Mutating a nanobody against a Parafilimonas GLPGLI family protein

The target was a GLPGLI family protein from Parafilimonas, possibly a single domain of it, and the binder was a 116-residue nanobody. All structures and binding changes described here were computed, and none was measured in the laboratory.

Target sequence: MKRIAIIIPALFFYMVSLAQSQKIISDCTILYSINSSGSEHRDMGSKTLYIKGKQMRVDLAGKAFKQALFYNNNTGNATVLKEIGASKYIAQYNAAEWKKLNHIYDSIRVEIKDSVKNILGYNCRQAVLTLKNGKVYTVYYVPGLIPSVMEMPFEAKNIPGLVLEYESTGRDNENIIYAAQKIDFKPVITHLFDIPKTGYRILH

Starting nanobody: QVQLVESGGGLVQPRGSLRLSCAASGFTIRDYAMSWYRQAPGKEREMVSTIIDFPDFENYSDSVKGRFTISRDNAKNTVYLHMNSLKPEDTAVYYCNAYINSGNPWGQGTQVTVSS

This is the structural model for those sequences.
């Protein structure tokens, strides 16, 4: 009788492991560090990704800038807020305008690699994305954690998991690395997606 | 000591070109928003152009868009304003600025005069 109780917890653990193989993530917050690599390491700020259903918010924050992208996958509409120095700007795009602005991602080639990297306790798989202009992204994603909405360039080619790390070439051939520092699956506060009505100048 | 030194101003004919330089010392321009402002006689100082290294962004006032180009050379710690198709309305003192919290430094300014 006492041995049966021990077996039941072990069986439950095995069933939980199987349940984690495929999961849709509709609420998620990820904090990324942004750093350059090369001869000299630079702290370039932070990125915060918020996912709530088909809505996505991406915040970039550095020493002298803040940027927020709001994207609604149901409409295809996007809003960008920029704070640069003392200046605050807003740009609003309908679906057609946003798609045109992102045309560089139209013909991405994706290669899923066998390489695995442990990030925040997840075994992430490597993918390499090549844009039509030759730009390359190296991506680490969690297979089986499928976000309800993805950001470009990952959305355009259906990366099959939540991206926890990626690397791209910056200005002056500097290598820029986005690395997840924290991930939170708690419900995302709806008010995070409210667009400010005042305080921003229209950016044309 | 944080310092900005503008140079490259002068007298130029309409439709001429100039390159302004802003040499920075005491901080690394790559990490901050760098701006050009100008002030014409009897007018308020206005933003001309702003550049940040990351994310890659350049902005221009409507009056100079398509004619002026901002650039930076991080190795020389220097920001440039390439001015083409100059007009008499571009006559002003041009100032370089770095947005570093409180105590945002300004340069001494460089005079640009466009006349026939």
């Amino acid at each position: 009788m006492k041995r049966i109780a021990i077996i039941i917890p072990a069986l439950f653990f095995y069933m939980v492991s199987l349940a984690q193989s495929q999961k849709i993530i509709s609420d998620c917050t990820i904090l990324y560090s942004i750093n350059s690599s090369g001869s000299e390491h630079r702290d370039m700020g932070s990125k915060t990704l918020y996912i709530k259903g088909k809505q996505m918010r991406v915040d970039l924050a550095g020493k002298a800038f803040k940027q927020a992208l709001f994207y609604n996958n149901n409409t295809g509409n996007a809003t960008v807020l920029k704070e640069i120095g003392a200046s605050k700007y807003i740009a609003q795009y309908n679906a057609a305008e946003w798609k045109k602005l992102n045309h560089i991602y139209d013909s991405i080639r994706v290669e899923i690699k066998d390489s695995v990297k442990n990030i925040l306790g997840y075994n992430c798989r490597q993918a390499v994305l090549t844009l039509k202009n030759g730009k390359v992204y190296t991506v680490y994603y969690v297979p089986g954690l499928i976000p309800s909405v993805m950001e470009m360039p990952f959305e355009a080619k259906n990366i099959p998991g939540l991206v926890l790390e990626y690397e791209s070439t910056g200005r002056d051939n500097e290598n820029i690395i986005y690395a997840a520092q924290k991930i939170d699956f708690k419900p995302v506060i709806t008010h995070l997606f409210d667009i400010p009505k005042t305080g921003y100048r229209i950016l044309h | 000591q944080v310092q900005l030194v503008e140079s490259g101003g002068g007298l130029v004919q309409p439709r001429g070109s100039l390159r302004l330089s802003c040499a920075a010392s005491g901080f690394t321009i790559r990490d901050y928003a760098m701006s050009w402002y100008r002030q014409a006689p009897g007018k308020e100082r206005e933003m001309v152009s702003t550049i940040i290294d990351f994310p890659d962004f350049e902005n221009y006032s409507d009056s100079v868009k398509g004619r002026f180009t901002i650039s930076r050379d991080n190795a020389k710690n220097t920001v440039y304003l390439h001015m083409n198709s100059l007009k008499p309305e571009d006559t002003a003192v041009y100032y370089c600025n770095a947005y570093i919290n409180s105590g945002n430094p300004w340069g001494q300014g460089t005079q640009v005069t466009v006349s026939s």

Residues are numbered sequentially along each chain, without an antibody numbering scheme. The starting design sat mainly on its second binding loop, CDR2. Its Phe54 lay among the target's hydrophobic Ile34, Met44, Ile176 and Tyr178, while its Ile52, Pro55 and Phe57 covered a neighboring surface that included target Phe65 and Ile84. Nanobody Asp53 and Asp56 formed salt bridges with target Arg171, and Asp31 in CDR1 paired with target Arg42 and Lys63. CDR3 contributed Tyr99, resting on target Gly85.

Each mutant was built on, and compared with, the working design, meaning the best one found up to that point. All mutations were in the nanobody.

1. Phenylalanine 54 to tyrosine was combined with proline 55 to glutamine. Phe54 had filled the target's hydrophobic pocket, and Pro55 had touched target Phe65. The predicted effect was strongly negative, and no reliable binding arrangement emerged. Both mutations put polar groups at nonpolar contacts, which may have been costly, but their effects could not be separated.

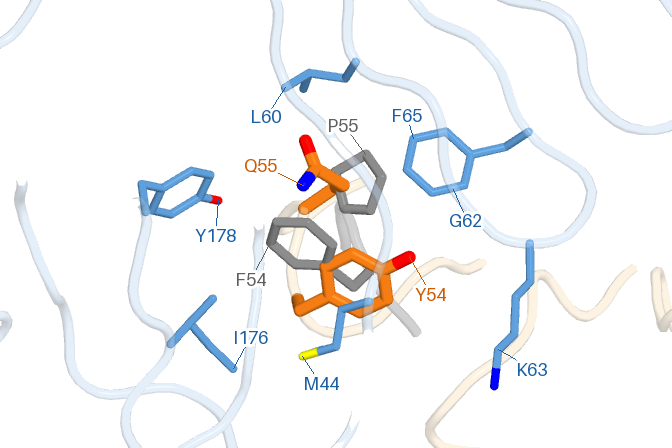
Phenylalanine 54 to tyrosine and proline 55 to glutamine near target Met44, Phe65, Ile176 and Tyr178, with old side chains gray, new ones orange and target residues blue. Throughout, dashed lines are the polar contacts of just the one model drawn; the description keeps to bonds found in a majority of the models.

2. Isoleucine 51 to aspartate altered a CDR2 residue with no consistent target contact. It was predicted to destabilize the complex. Asp51 formed a salt bridge with target Arg171, but the nanobody shifted and CDR1 lost contacts with target Arg42 and Lys63. The new charge pair apparently did not repay that disturbance.

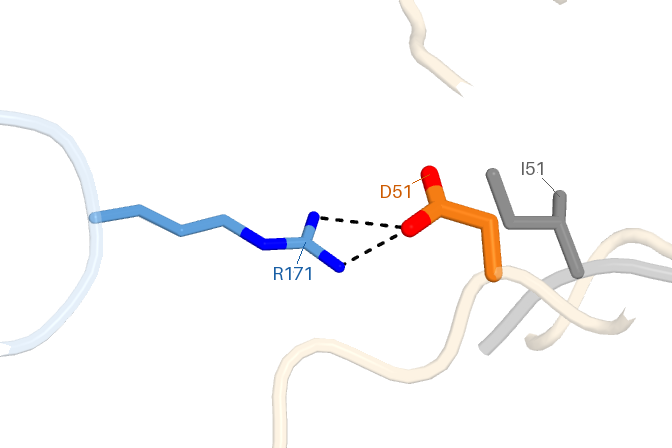
Isoleucine 51 to aspartate, shown with target Arg171.

3. Isoleucine 52 to glutamine replaced a side chain lying against target Phe65 and Ile84. The mutation was predicted to be beneficial, and this mutant became the working design. Gln52 kept only the Phe65 contact, while nanobody Phe57 reached target Tyr89. An unbranched side chain may have let the loop settle better, though the contacts offered no clear explanation.

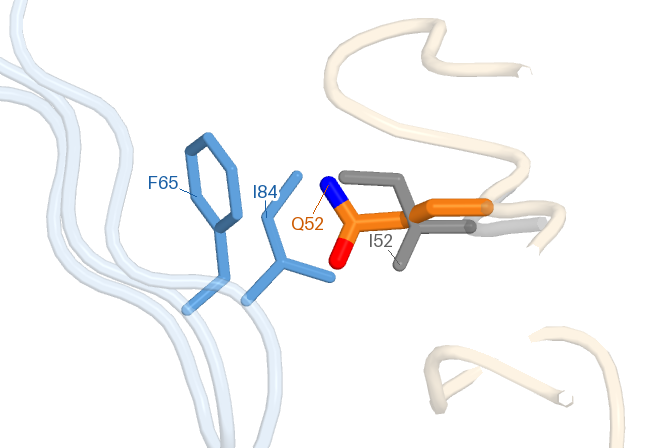
Isoleucine 52 to glutamine beside target Phe65 and Ile84.

4. Tyrosine 32 to glutamate exchanged a ring resting on target Lys63 for an acid. This was predicted to be highly damaging, even though Glu32 formed a salt bridge with that lysine. Exposed charge pairs often gain little in water, and the ring may have offered packing or loop support that glutamate could not.

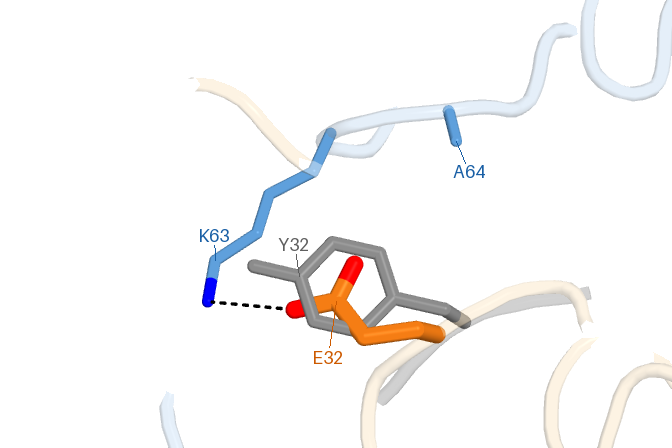
Tyrosine 32 to glutamate near target Lys63 and Ala64.

5. Proline 55 to leucine was paired with aspartate 56 to asparagine. In the working design, Pro55 contacted target Leu60 and Phe65, and Asp56 only grazed target Lys82. The pair was predicted to destabilize the complex greatly. Leu55 reached target Phe65, Gln67 and Ile84, and Asn56 hydrogen-bonded to target Arg171, but nanobody Phe54 lost target Ile176. Losing proline's rigidity may have unseated its neighbor, although the lost charge could also have mattered.

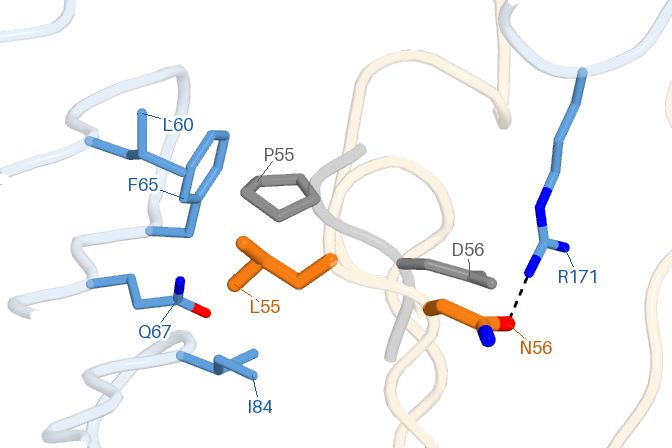
Proline 55 to leucine and aspartate 56 to asparagine, with target Leu60, Phe65, Gln67, Ile84 and Arg171.

6. Arginine 30 to tyrosine came with proline 55 to isoleucine. Arg30 had paired with target Glu174 while pressing against the like-charged target Arg42, and Pro55 had lain on target Leu60 and Phe65. The predicted effect was sharply negative, with no dependable placement of the nanobody. Isoleucine may have distorted a turn that suited proline, but the tyrosine could have been responsible too.

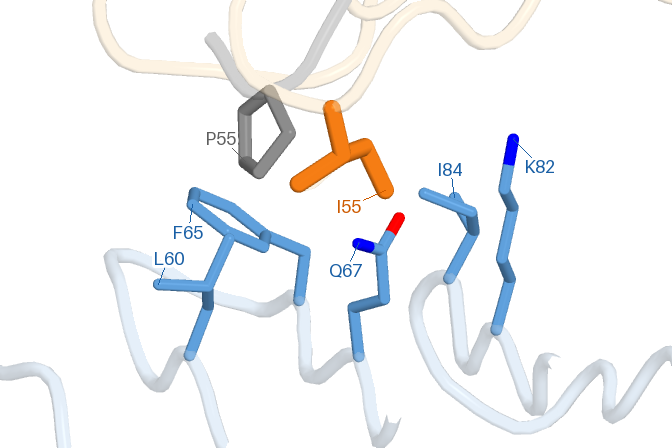
Proline 55 to isoleucine near target Leu60, Phe65, Gln67 and Ile84.

7. Proline 55 to arginine and tyrosine 99 to arginine replaced the residues touching target Leu60 and Phe65 and target Gly85, respectively. Together they were predicted to be severely deleterious, and the binding mode was left uncertain. Two added positive charges were plausibly a poor match for a site already rich in lysine and arginine.

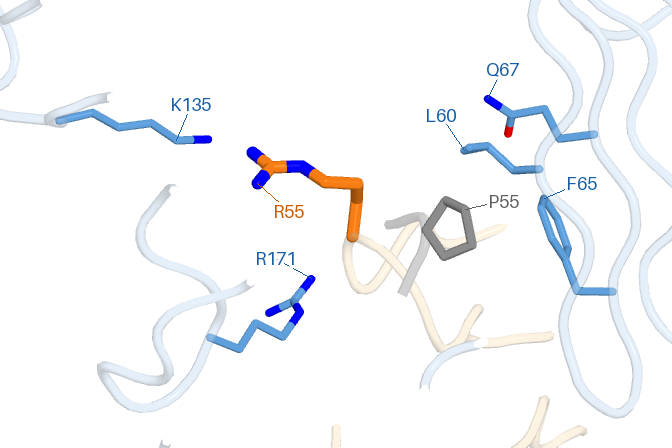
Proline 55 to arginine, laid onto the earlier design's pose, with target Leu60, Phe65, Gln67, Lys135 and Arg171.

8. Isoleucine 100 to asparagine changed a CDR3 residue that had no lasting contact with the target. It was predicted to stabilize the complex and joined Gln52 in the working design. Asn100 lay against target Lys63 and Ala64, nanobody Tyr99 gained target Ala86, and nanobody Ala33 and Gln52 met target Ile84. Asparagine adopts turn conformations readily and may have let CDR3 approach more closely.

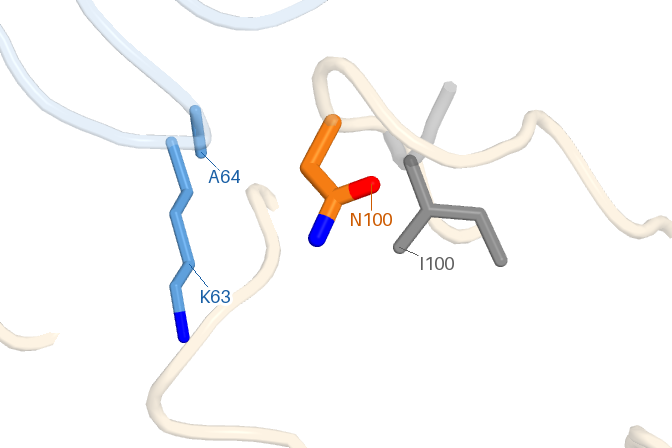
Isoleucine 100 to asparagine beside target Lys63 and Ala64.

9. Phenylalanine 54 to leucine shortened the side chain then held among target Ile34, Met44, Phe65 and Ile176. The predicted effect was large and negative. Leu54 kept only the first two contacts, and a new salt bridge from nanobody Glu58 to target Arg171 did not compensate. Being hydrophobic was apparently not enough, since the pocket seemed to need the ring's full breadth.

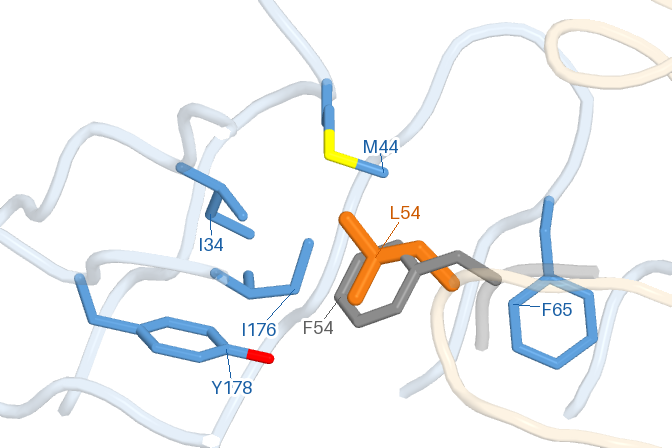
Phenylalanine 54 to leucine among target Ile34, Met44, Phe65, Ile176 and Tyr178.

10. Threonine 50 to tyrosine was made with asparagine 59 to leucine. Thr50 had only brushed target Ile84, and Asn59 had scarcely reached target Tyr89 and Leu203. The combination was predicted to be advantageous, and both mutations were carried forward. Tyr50, Leu59 and framework Met47 now surrounded target Ile84, and Leu59 also met target Leu203, while nanobody Ala33 and Gln52 gave up their packing contacts. Better burial of this hydrophobic patch was the likely reason, though neither mutation could be credited alone.

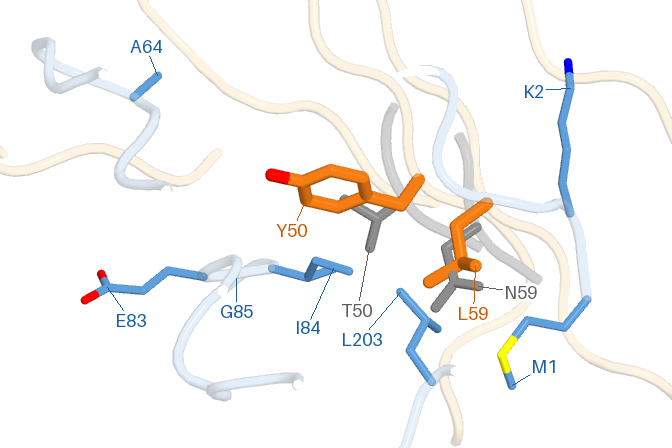
Threonine 50 to tyrosine and asparagine 59 to leucine around target Ile84, Gly85 and Leu203.

11. Tyrosine 50 to tryptophan accompanied asparagine 101 to aspartate. Tyr50 had covered target Ile84, and Asn101 had lain against target Lys63, sharing a backbone hydrogen bond with it. The pair was predicted to be neutral and was not kept. Trp50 extended to target Gly85 and Asp101 preserved the backbone bond, but nanobody Asp31 lost its hold on target Lys63. Gains and losses may have canceled.

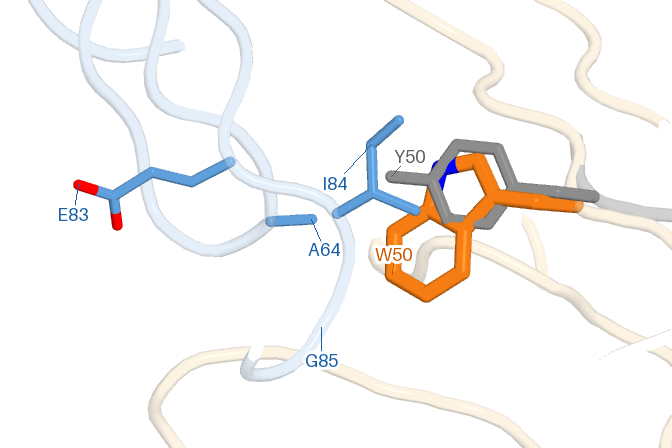
Tyrosine 50 to tryptophan near target Ala64, Ile84 and Gly85.

12. Alanine 33 to valine was joined with tyrosine 50 to tryptophan. Ala33 had made marginal contact with target Ala64, and Tyr50 had rested on target Ile84. The mutant was predicted to be tolerated, without improving on the working design. Both new residues contacted target Ile84, and Trp50 hydrogen-bonded to target Tyr89, but nanobody Met47, Phe57 and Leu59 lost Ile84. The extra bulk seemed mostly to redistribute existing packing.

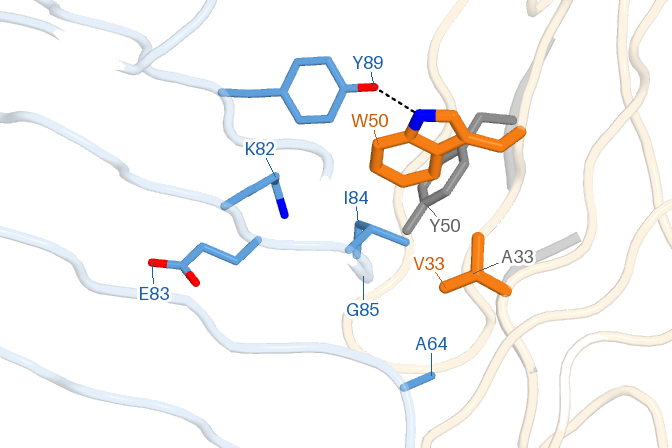
Alanine 33 to valine and tyrosine 50 to tryptophan, with target Ala64, Ile84, Gly85 and Tyr89.

13. Asparagine 100 to threonine altered the residue lying on target Ala64. A large destabilization of the complex was predicted. Thr100 made no consistent contact, and nanobody Asp31, Phe54 and Phe57 lost packing with target Lys63, Phe65 and Ile84, respectively. Threonine, like the original isoleucine, branches next to the backbone, so shape may have mattered here more than polarity.

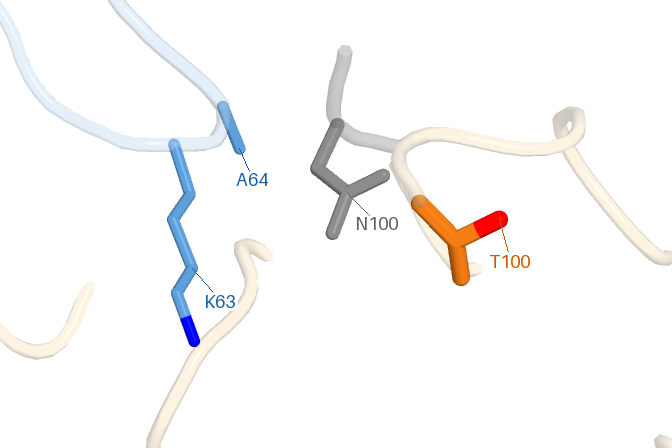
Asparagine 100 to threonine near target Lys63 and Ala64.

14. Asparagine 101 to aspartate was next made alone, at the residue that touched target Lys63 and hydrogen-bonded to its backbone. It was predicted to be strongly deleterious. Asp101 still touched the lysine, but the backbone bond disappeared, as did the salt bridge from nanobody Asp31. The milder result in mutant 11, where the backbone bond survived, suggested that Trp50 had offset the cost.

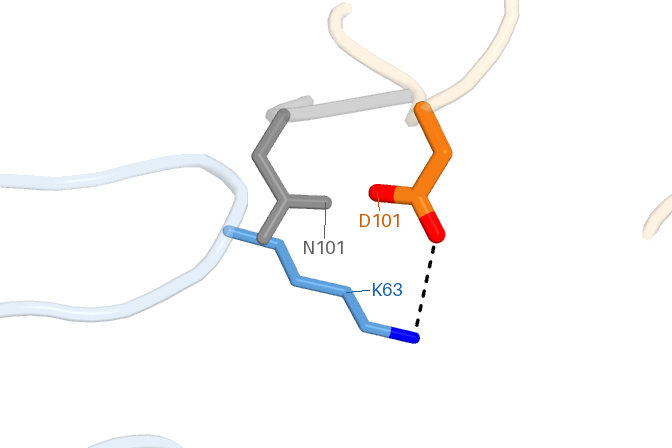
Asparagine 101 to aspartate at target Lys63, with the old binder laid onto the new pose.

15. Tyrosine 32 to leucine removed a ring that by then only skimmed target Ala64. The mutation was predicted to be very damaging. Leu32 found no stable contact, the nanobody shifted, and its Asp31 and Met47 lost target Lys63 and Ile84, respectively. Taken with the glutamate result, this suggested that tyrosine helped hold CDR1 in shape.

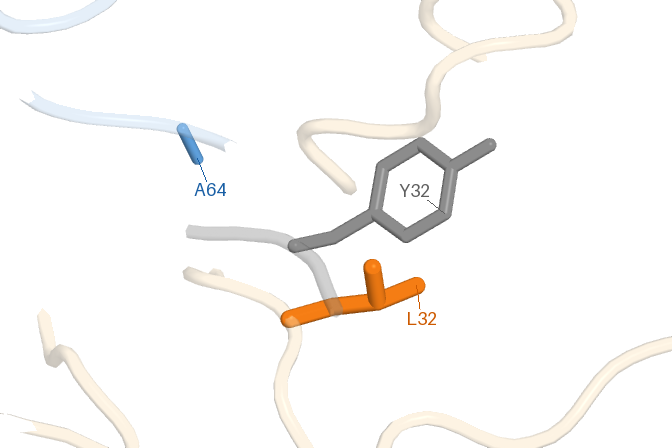
Tyrosine 32 to leucine, shown with target Ala64.

16. Aspartate 31 to glutamate was combined with phenylalanine 57 to lysine. Asp31 had bridged target Arg42 and Lys63, and Phe57 had lain across target Lys82 and Ile84. The predicted effect was heavily negative. Glu31 retained only the bridge to Lys63, while Lys57 lost the ring's packing and put a positive charge beside target Lys82. Either could have caused the decline.

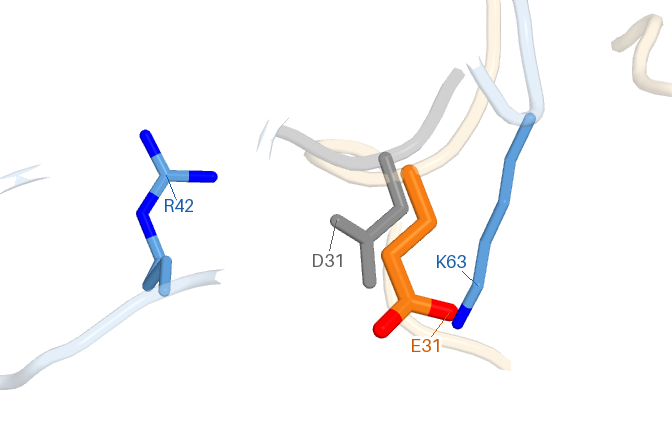
Aspartate 31 to glutamate between target Arg42 and Lys63.

17. Tyrosine 32 to lysine came with tyrosine 99 to phenylalanine. Tyr32 had lightly touched target Ala64, and Tyr99 had rested on target Gly85 and Ala86. The mutant was predicted to destabilize the complex severely. Lys32 made no regular contact, Phe99 moved to target Ile84, and the nanobody shifted, separating its Asp31 from target Lys63. The resemblance to mutant 15 pointed to the loss of Tyr32, without excluding a role for position 99.

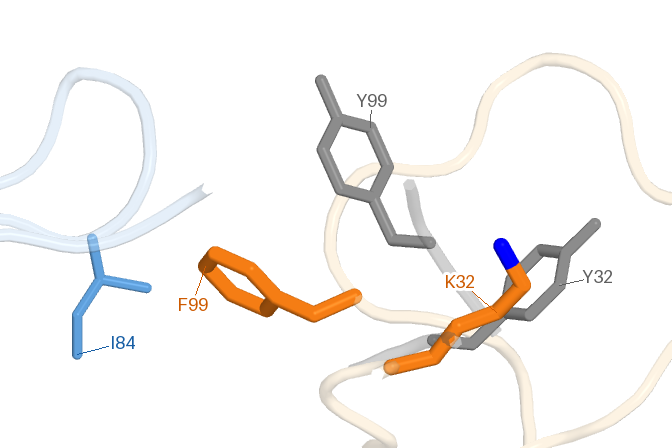
Tyrosine 32 to lysine and tyrosine 99 to phenylalanine near target Ile84, with the old binder laid onto the new pose.

18. Arginine 30 to leucine removed the charge that paired with target Glu174 and crowded target Arg42. It was predicted to be neutral, and the working design stood. Leu30 still touched Arg42, but the Glu174 salt bridge was gone, along with the one from nanobody Asp31 to Arg42. Relief from repulsion may have balanced these losses.

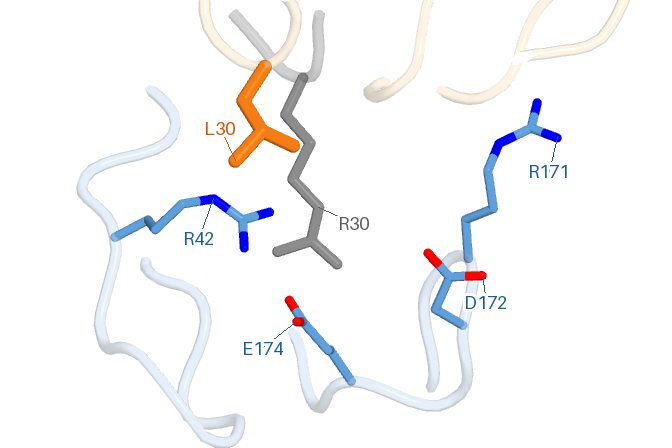
Arginine 30 to leucine near target Arg42, Arg171, Asp172 and Glu174.

The best design was mutant 10, carrying threonine 50 to tyrosine, isoleucine 52 to glutamine, asparagine 59 to leucine and isoleucine 100 to asparagine. Its interface was modelled with confidence, and its predicted binding was far better than that of the starting nanobody.

Final nanobody: QVQLVESGGGLVQPRGSLRLSCAASGFTIRDYAMSWYRQAPGKEREMVSYIQDFPDFELYSDSVKGRFTISRDNAKNTVYLHMNSLKPEDTAVYYCNAYNNSGNPWGQGTQVTVSS

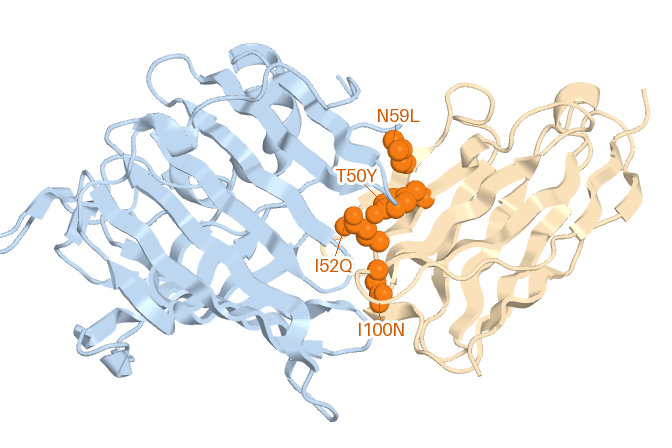
The whole final complex, with the target pale blue, the nanobody pale orange and side chains that differ from the start as orange spheres.

The predictions favored a binder that covered two hydrophobic areas. The target pocket of Ile34, Met44, Phe65, Ile176 and Tyr178 suited phenylalanine at nanobody position 54, with proline beside it at 55. Every mutant lacking that proline fared badly, although each carried a second mutation. Target Ile84 and its surroundings suited aromatic or aliphatic side chains at nanobody positions 47, 50, 57 and 59, and further bulk brought no net gain.

Around these areas, the favored design placed Asp31 at target Lys63 and Arg42, Asp53 and Asp56 at target Arg171, and Gln52 in a hydrogen bond with target Lys82. It kept Tyr32, apparently as loop support, and set Tyr99, Asn100 and Asn101 against the target loops containing Gly85 and Lys63. Nanobody position 30 accepted arginine or leucine.

The predictions argued against shrinking Phe54, replacing Tyr32 or placing a beta-branched residue at position 100. Mutants that added positive charge near this basic site all fared poorly, though always with another mutation present. Acids added singly at nanobody positions 32, 51 and 101 were also disfavored, even where they made a new salt bridge.